Biochemist: The target is an acyl carrier protein from unclassified Acidobacteriota, with this sequence: MNADEIRTAIRKSVNRITGVAADDIRDTSSYRDDLGLDSLSMLELTVDIEYAFKIKVPEERLATIKTVNDTIQLVQEFLPAQA

The binder starts as this nanobody, numbered sequentially along its chain: QVQLVETGGGLVQPGGSLKLSCAASGSISSMSRVGWYRQAPGKQRELVATMLRGGRTYSEDSVKGRFTISRDNAKNTVYLQMNSLKPEDTAVYYCNAVLEDYGRVNYWGQGTQVTVSS

Structural biologist: All structures and binding effects here are computed estimates, which only experiments could confirm.

Biochemist: The first design puts tryptophan in place of Arg104, a residue in the binder's CDR3 loop that forms a salt bridge with target Glu44. What happens?

Structural biologist: The predicted effect is negative, so the starting design remains the incumbent, the best so far. No reliable pose emerges. Losing the charge pair with Glu44 is a plausible cause.

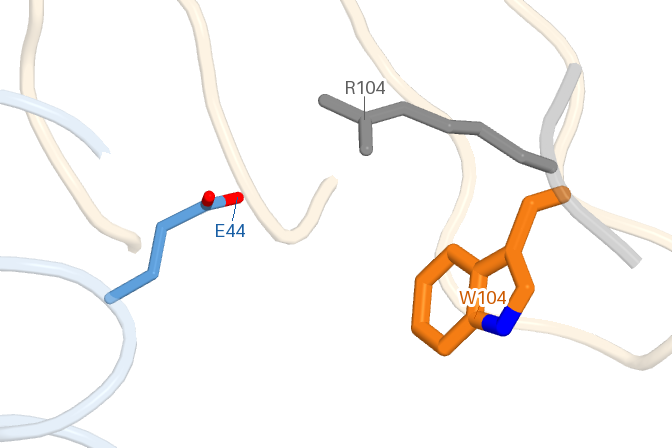
Tryptophan (orange) in place of Arg104 (gray), laid onto the earlier pose, with target Glu44 (blue). These views use one predicted model apiece and draw its polar contacts as dashes; the text follows the consensus of the predictions, so the two can differ.

Biochemist: What about arginine in place of Ser32, in CDR1? The serine makes no consistent contact with the target.

Structural biologist: That is computed to be strongly favorable, and the design becomes the incumbent. Arg32 forms salt bridges with target Glu44 and Asp48, which probably outweigh its closeness to the target's positive Arg16. Binder Arg53 now meets target Tyr51, and binder Arg56 meets target Val47. Meanwhile binder Leu47 leaves target Leu40, binder Arg104 loses its bridge to Glu44, and binder Glu100 no longer crowds that acid.

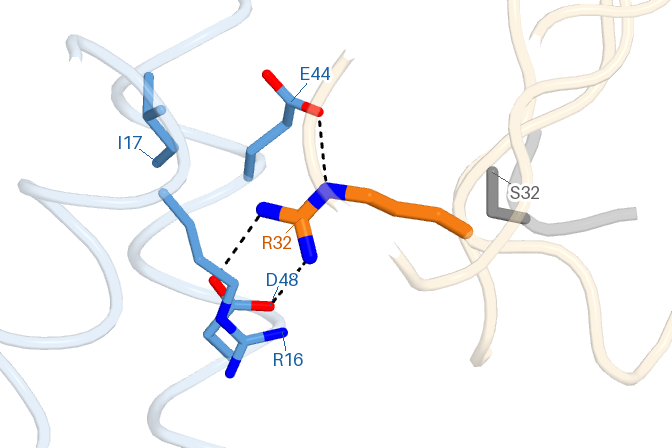
Arginine in place of Ser32, with target Arg16, Ile17, Glu44 and Asp48.

Biochemist: Binder Gly54, in CDR2, only grazes target Tyr51. How does tryptophan in its place fare?

Structural biologist: It is less likely to bind, by the model, and is dropped. The ring lies against target Val47 and Tyr51, with a hydrogen bond to target Asp48. But binder Arg32, though gaining other contacts, loses its Asp48 bridge, binder Arg53 leaves Tyr51, and binder Arg56 loses a hydrogen bond to the backbone of target Val57. The bulk seems to cost its neighbors more than it adds.

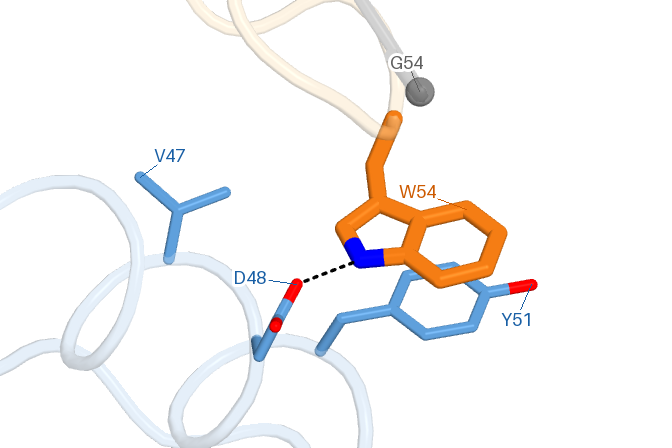
Tryptophan in place of Gly54, the old binder laid onto the new pose, with target Val47, Asp48 and Tyr51.

Biochemist: Next is glutamine in place of Arg56. This CDR2 arginine bridges to the target's Glu50 and Glu59, bonds to its Val57 backbone, rests on its Leu43 and Val47, and sits near its Lys56.

Structural biologist: The predicted effect is strongly negative, so arginine stays. Glutamine keeps only the packing on Leu43 and Val47. Being shorter and neutral, it gives up the salt bridges and backbone bond, which apparently matter more than any repulsion from Lys56.

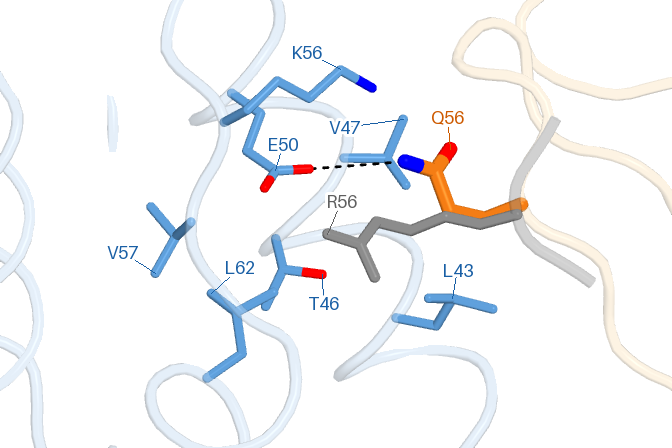
Glutamine in place of Arg56, with target residues including Leu43, Val47, Glu50, Lys56 and Val57.

Biochemist: And tyrosine in place of Thr50, a CDR2 residue that just brushes target Leu40?

Structural biologist: That swap is computed to be highly unfavorable and is discarded. The binder has no dependable placement, so I can only infer that there is too little room for a large ring.

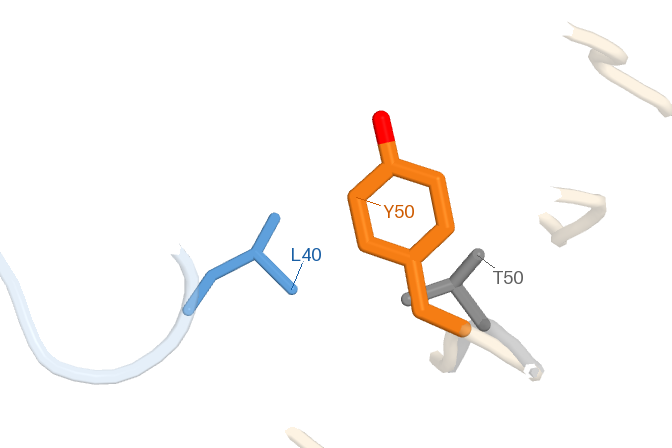
Tyrosine in place of Thr50, laid onto the earlier pose, with target Leu40.

Biochemist: Binder Leu52, also in CDR2, nestles against Leu43, Glu44 and Val47 on a target helix. What does arginine in its place do?

Structural biologist: By the model, it makes the design far less likely to bind, and leucine is kept. There is no convincing pose. Despite the nearby acid, a long charged side chain probably suits the greasy surface of Leu43 and Val47 poorly.

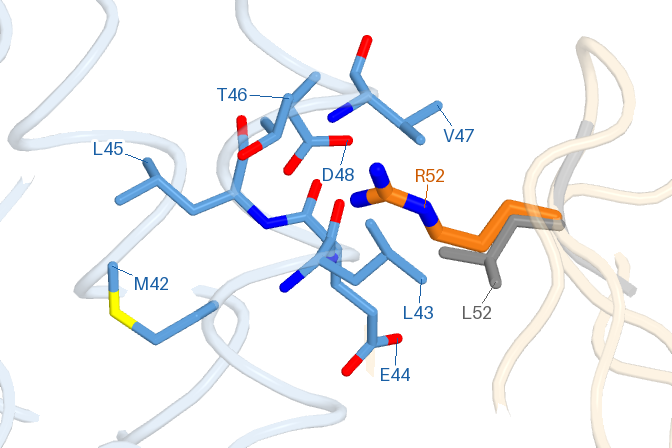
Arginine in place of Leu52, laid onto the earlier pose, with target residues Met42 through Asp48.

Biochemist: How about phenylalanine in place of Leu52, against that same patch?

Structural biologist: The predicted effect is negative, and the incumbent stands. Phenylalanine keeps leucine's partners and also reaches target Leu40, so the contacts alone don't explain the result. Perhaps a flat, rigid ring fits the helix less snugly than a branched chain.

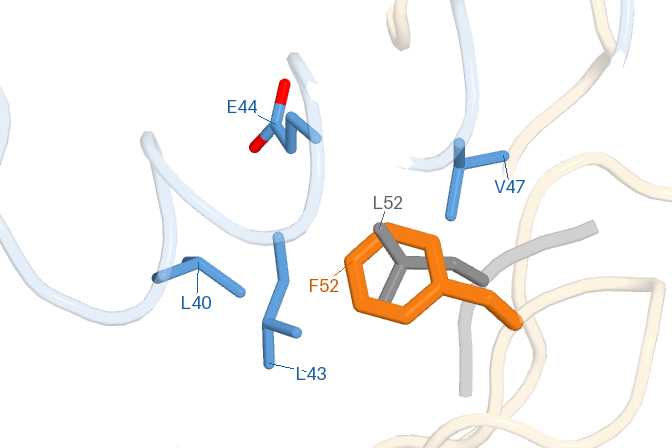
Phenylalanine in place of Leu52, with target Leu40, Leu43, Glu44 and Val47.

Biochemist: In the incumbent, CDR2's Arg53 pairs with target Asp48 and leans on target Tyr51. What follows from serine in its place?

Structural biologist: The predicted effect is about neutral, and the swap isn't adopted. Serine loses both contacts and only skims target Val47. Elsewhere, binder Arg33 gains packing on target Leu40, while binder Asp101 comes near the like charge of target Glu44. Arg53 looks dispensable, possibly because binder Arg32 already pairs with Asp48.

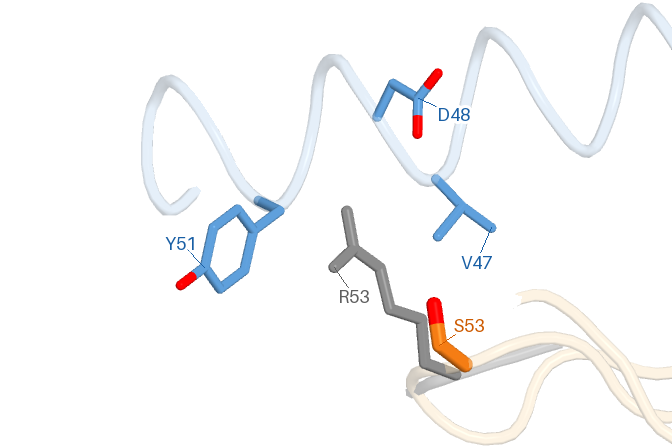
Serine in place of Arg53, with target Val47, Asp48 and Tyr51.

Biochemist: Now tryptophan in place of Arg104 comes up again. In this incumbent, that arginine has no regular partner on the target.

Structural biologist: Here it is computed to be favorable, and it is carried forward. Trp104 lies against target Arg16 and Ile17, where a broad ring can cover nonpolar surface and complement a positive side chain. Context probably explains the reversal: with binder Arg32 now engaging target Glu44, the swap no longer sacrifices a salt bridge.

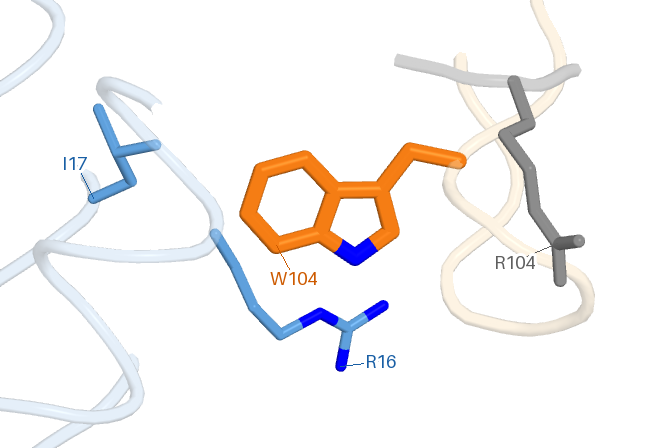
Tryptophan in place of Arg104, the old binder laid onto the new pose, with target Arg16 and Ile17.

Biochemist: What of threonine in place of Leu52, the residue covering target Leu43, Glu44 and Val47?

Structural biologist: That design is much less likely to bind, by the model, so it is set aside. Its pose is uncertain. Threonine is shorter and more polar, and presumably cannot cover the hydrophobic patch as leucine does.

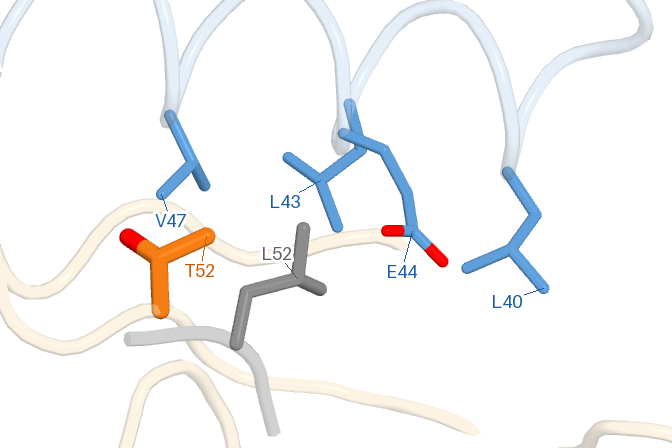
Threonine in place of Leu52, with target Leu40, Leu43, Glu44 and Val47.

Biochemist: Binder Arg33, in CDR1, touches target Leu40 and forms a salt bridge with target Glu44. How does tryptophan do in its place?

Structural biologist: It has a large negative predicted effect, and Arg33 remains. No trustworthy arrangement of the complex appears. Tryptophan offers nonpolar surface but cannot replace the charge pair, and its width may be hard to accommodate.

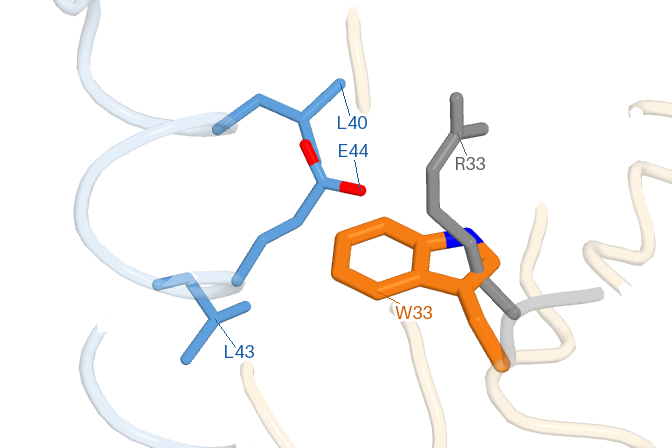
Tryptophan in place of Arg33, with target Leu40, Leu43 and Glu44.

Biochemist: Beside it, binder Arg32 bridges to target Glu44 and Asp48. What happens with asparagine in its place?

Structural biologist: The swap is computed to be very unfavorable, leaving the incumbent unchanged. The model cannot place this binder with confidence. Asparagine can hydrogen-bond, but it likely lacks the reach, as well as the charge, to hold both acids.

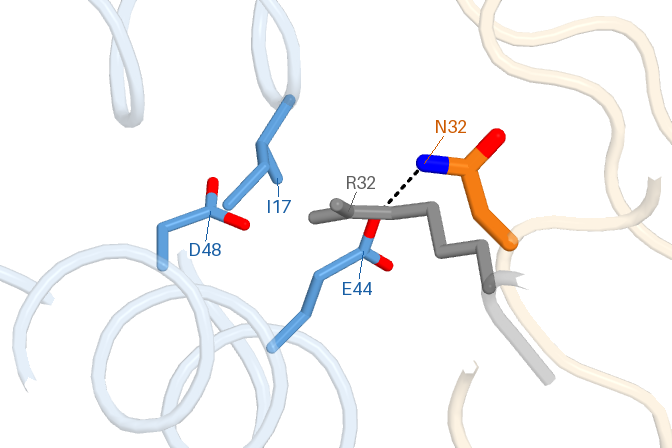
Asparagine in place of Arg32, with target Ile17, Glu44 and Asp48.

Biochemist: Then comes threonine in place of Val105, a CDR3 residue with no lasting target contact.

Structural biologist: The predicted effect is positive, making this the new incumbent. Thr105 has no steady contact either, but the backbone of binder Tyr102 gains a hydrogen bond to target Arg16. Threonine resembles valine in shape while bearing a hydroxyl, so it may adjust how the loop sits, though that is only an inference.

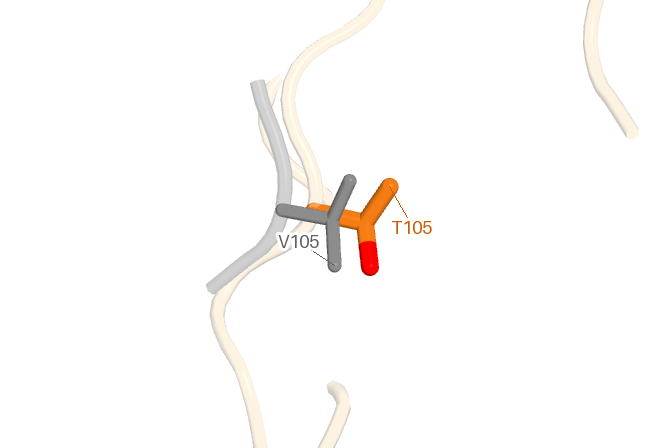
Threonine in place of Val105, with no target residue close enough to be drawn.

Biochemist: What does proline in place of Leu52 do, where the leucine still meets target Leu43, Glu44 and Val47?

Structural biologist: By the model, the design is far less likely to bind, and leucine stays. No credible pose is found. Proline has less reach and restricts the backbone, so it may both remove packing and distort CDR2.

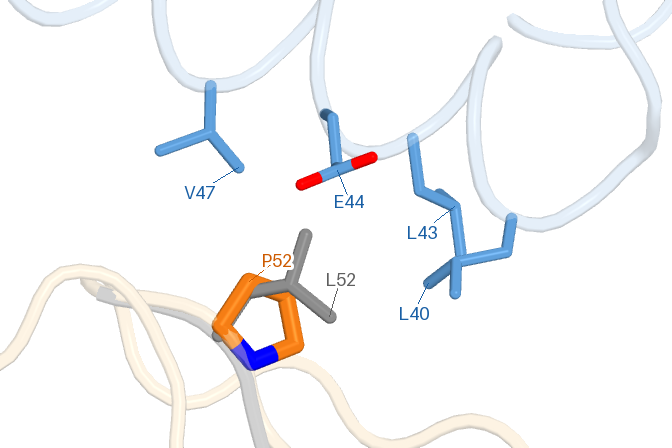
Proline in place of Leu52, laid onto the earlier pose, with target Leu40, Leu43, Glu44 and Val47.

Biochemist: Binder Tyr102, in CDR3, bonds to target Arg16 through its backbone. And with glycine in its place?

Structural biologist: That is computed to be unfavorable, so tyrosine is retained. The backbone hydrogen bond survives, and the contacts therefore offer no explanation. Glycine might make the loop more flexible and costlier to hold in position.

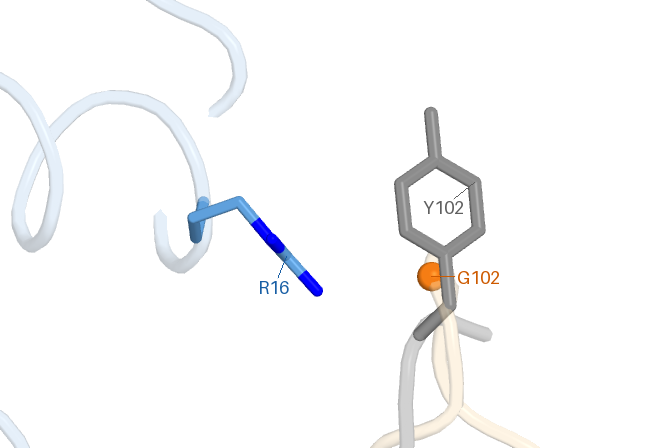
Glycine in place of Tyr102, with target Arg16.

Biochemist: What comes of alanine in place of Arg32, the CDR1 residue paired with target Glu44 and Asp48?

Structural biologist: That design is much less likely to bind, by the model, and the incumbent keeps its arginine. No clear pose results. A methyl group can form neither salt bridge, so, as with asparagine, losing the long, charged side chain is the probable cause.

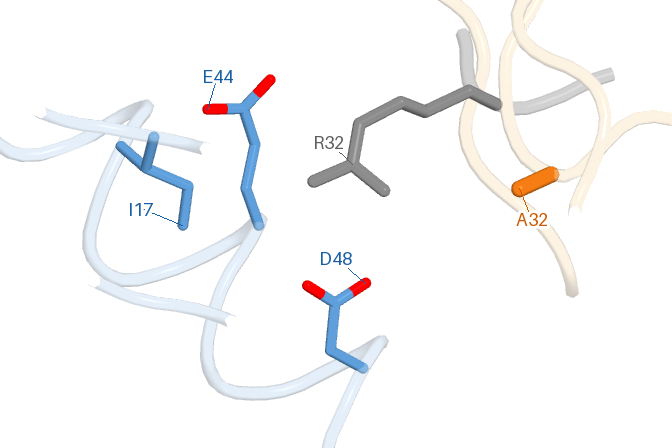
Alanine in place of Arg32, with target Ile17, Glu44 and Asp48.

Biochemist: How about tyrosine in place of Gly54? That glycine now makes a backbone hydrogen bond to target Tyr51.

Structural biologist: The predicted effect is strongly negative, and glycine stays. The tyrosine presses on target Val47 and Tyr51, but the hydrogen bond goes and the pose shifts. Binder Arg32 gains some packing yet loses target Asp48, binder Leu52 loses target Glu44, and binder Arg53 leaves Tyr51 and approaches the target's positive Arg16. As with tryptophan here, a large ring appears to disrupt the surrounding contacts.

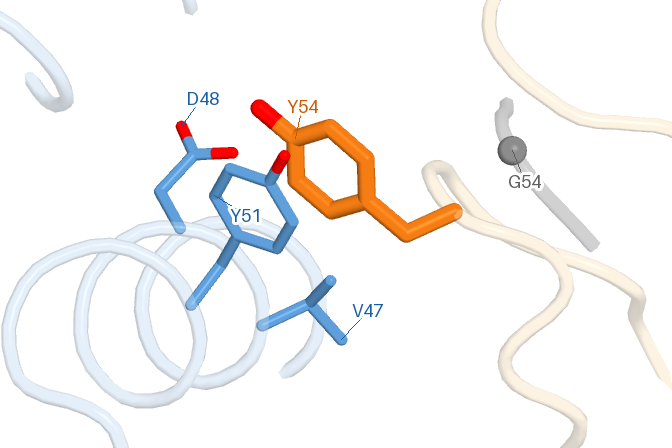
Tyrosine in place of Gly54, the old binder laid onto the new pose, with target Val47, Asp48 and Tyr51.

Biochemist: And histidine in place of Arg32, where the arginine bridges to target Glu44 and Asp48?

Structural biologist: It is computed to be strongly unfavorable and is not kept. Histidine makes only glancing contact with target Arg16, Glu44 and Asp48. Binder Arg56 gains packing on target Leu43 and binder Glu100 no longer sits close to Asp48, but binder Gly54 and Tyr102 lose their backbone hydrogen bonds. Shorter and mostly uncharged, histidine seems unable to stand in for arginine between the two acids.

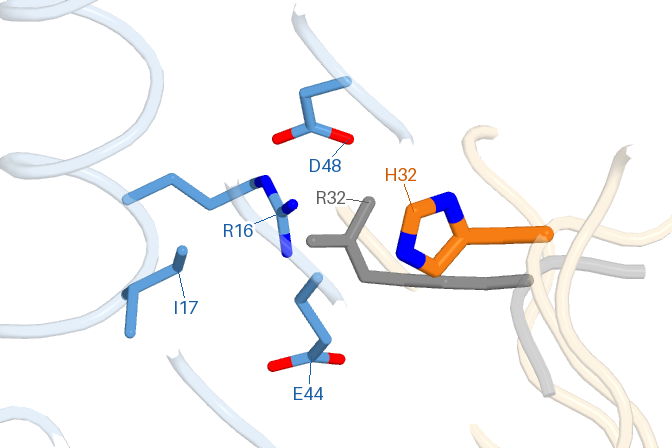
Histidine in place of Arg32, with target Arg16, Ile17, Glu44 and Asp48.

Biochemist: Which design comes out best overall?

Structural biologist: The one with arginine in place of Ser32, tryptophan in place of Arg104 and threonine in place of Val105. By the model, it is far more likely to bind than the starting design, and its interface is predicted with confidence. Its sequence is: QVQLVETGGGLVQPGGSLKLSCAASGSISSMRRVGWYRQAPGKQRELVATMLRGGRTYSEDSVKGRFTISRDNAKNTVYLQMNSLKPEDTAVYYCNAVLEDYGWTNYWGQGTQVTVSS

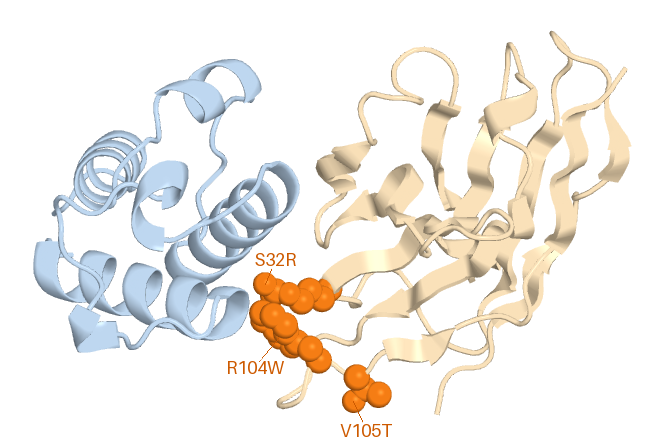
The whole final complex, with the target pale blue, the binder pale orange, and binder Arg32, Trp104 and Thr105 as orange spheres.

Biochemist: So what does this target want from a binder?

Structural biologist: The predictions favor long, positive side chains around a closely fitted hydrophobic contact. Binder Arg32 pairs with target Glu44 and Asp48, binder Arg33 with Glu44, and binder Arg56 with target Glu50 and Glu59. Binder Leu52 covers target Leu43 and Val47, and is preferred to arginine, phenylalanine, threonine and proline. Binder Tyr58 adds packing on target Ser39, Leu40 and Leu43, though no swap tests it.

In CDR3, the predictions favor tryptophan at 104 against target Arg16 and Ile17 once Arg32 is present, along with threonine at 105 and tyrosine over glycine at 102. They argue against large rings at binder positions 33, 50 and 54, and against shorter, neutral residues at 32 and 56.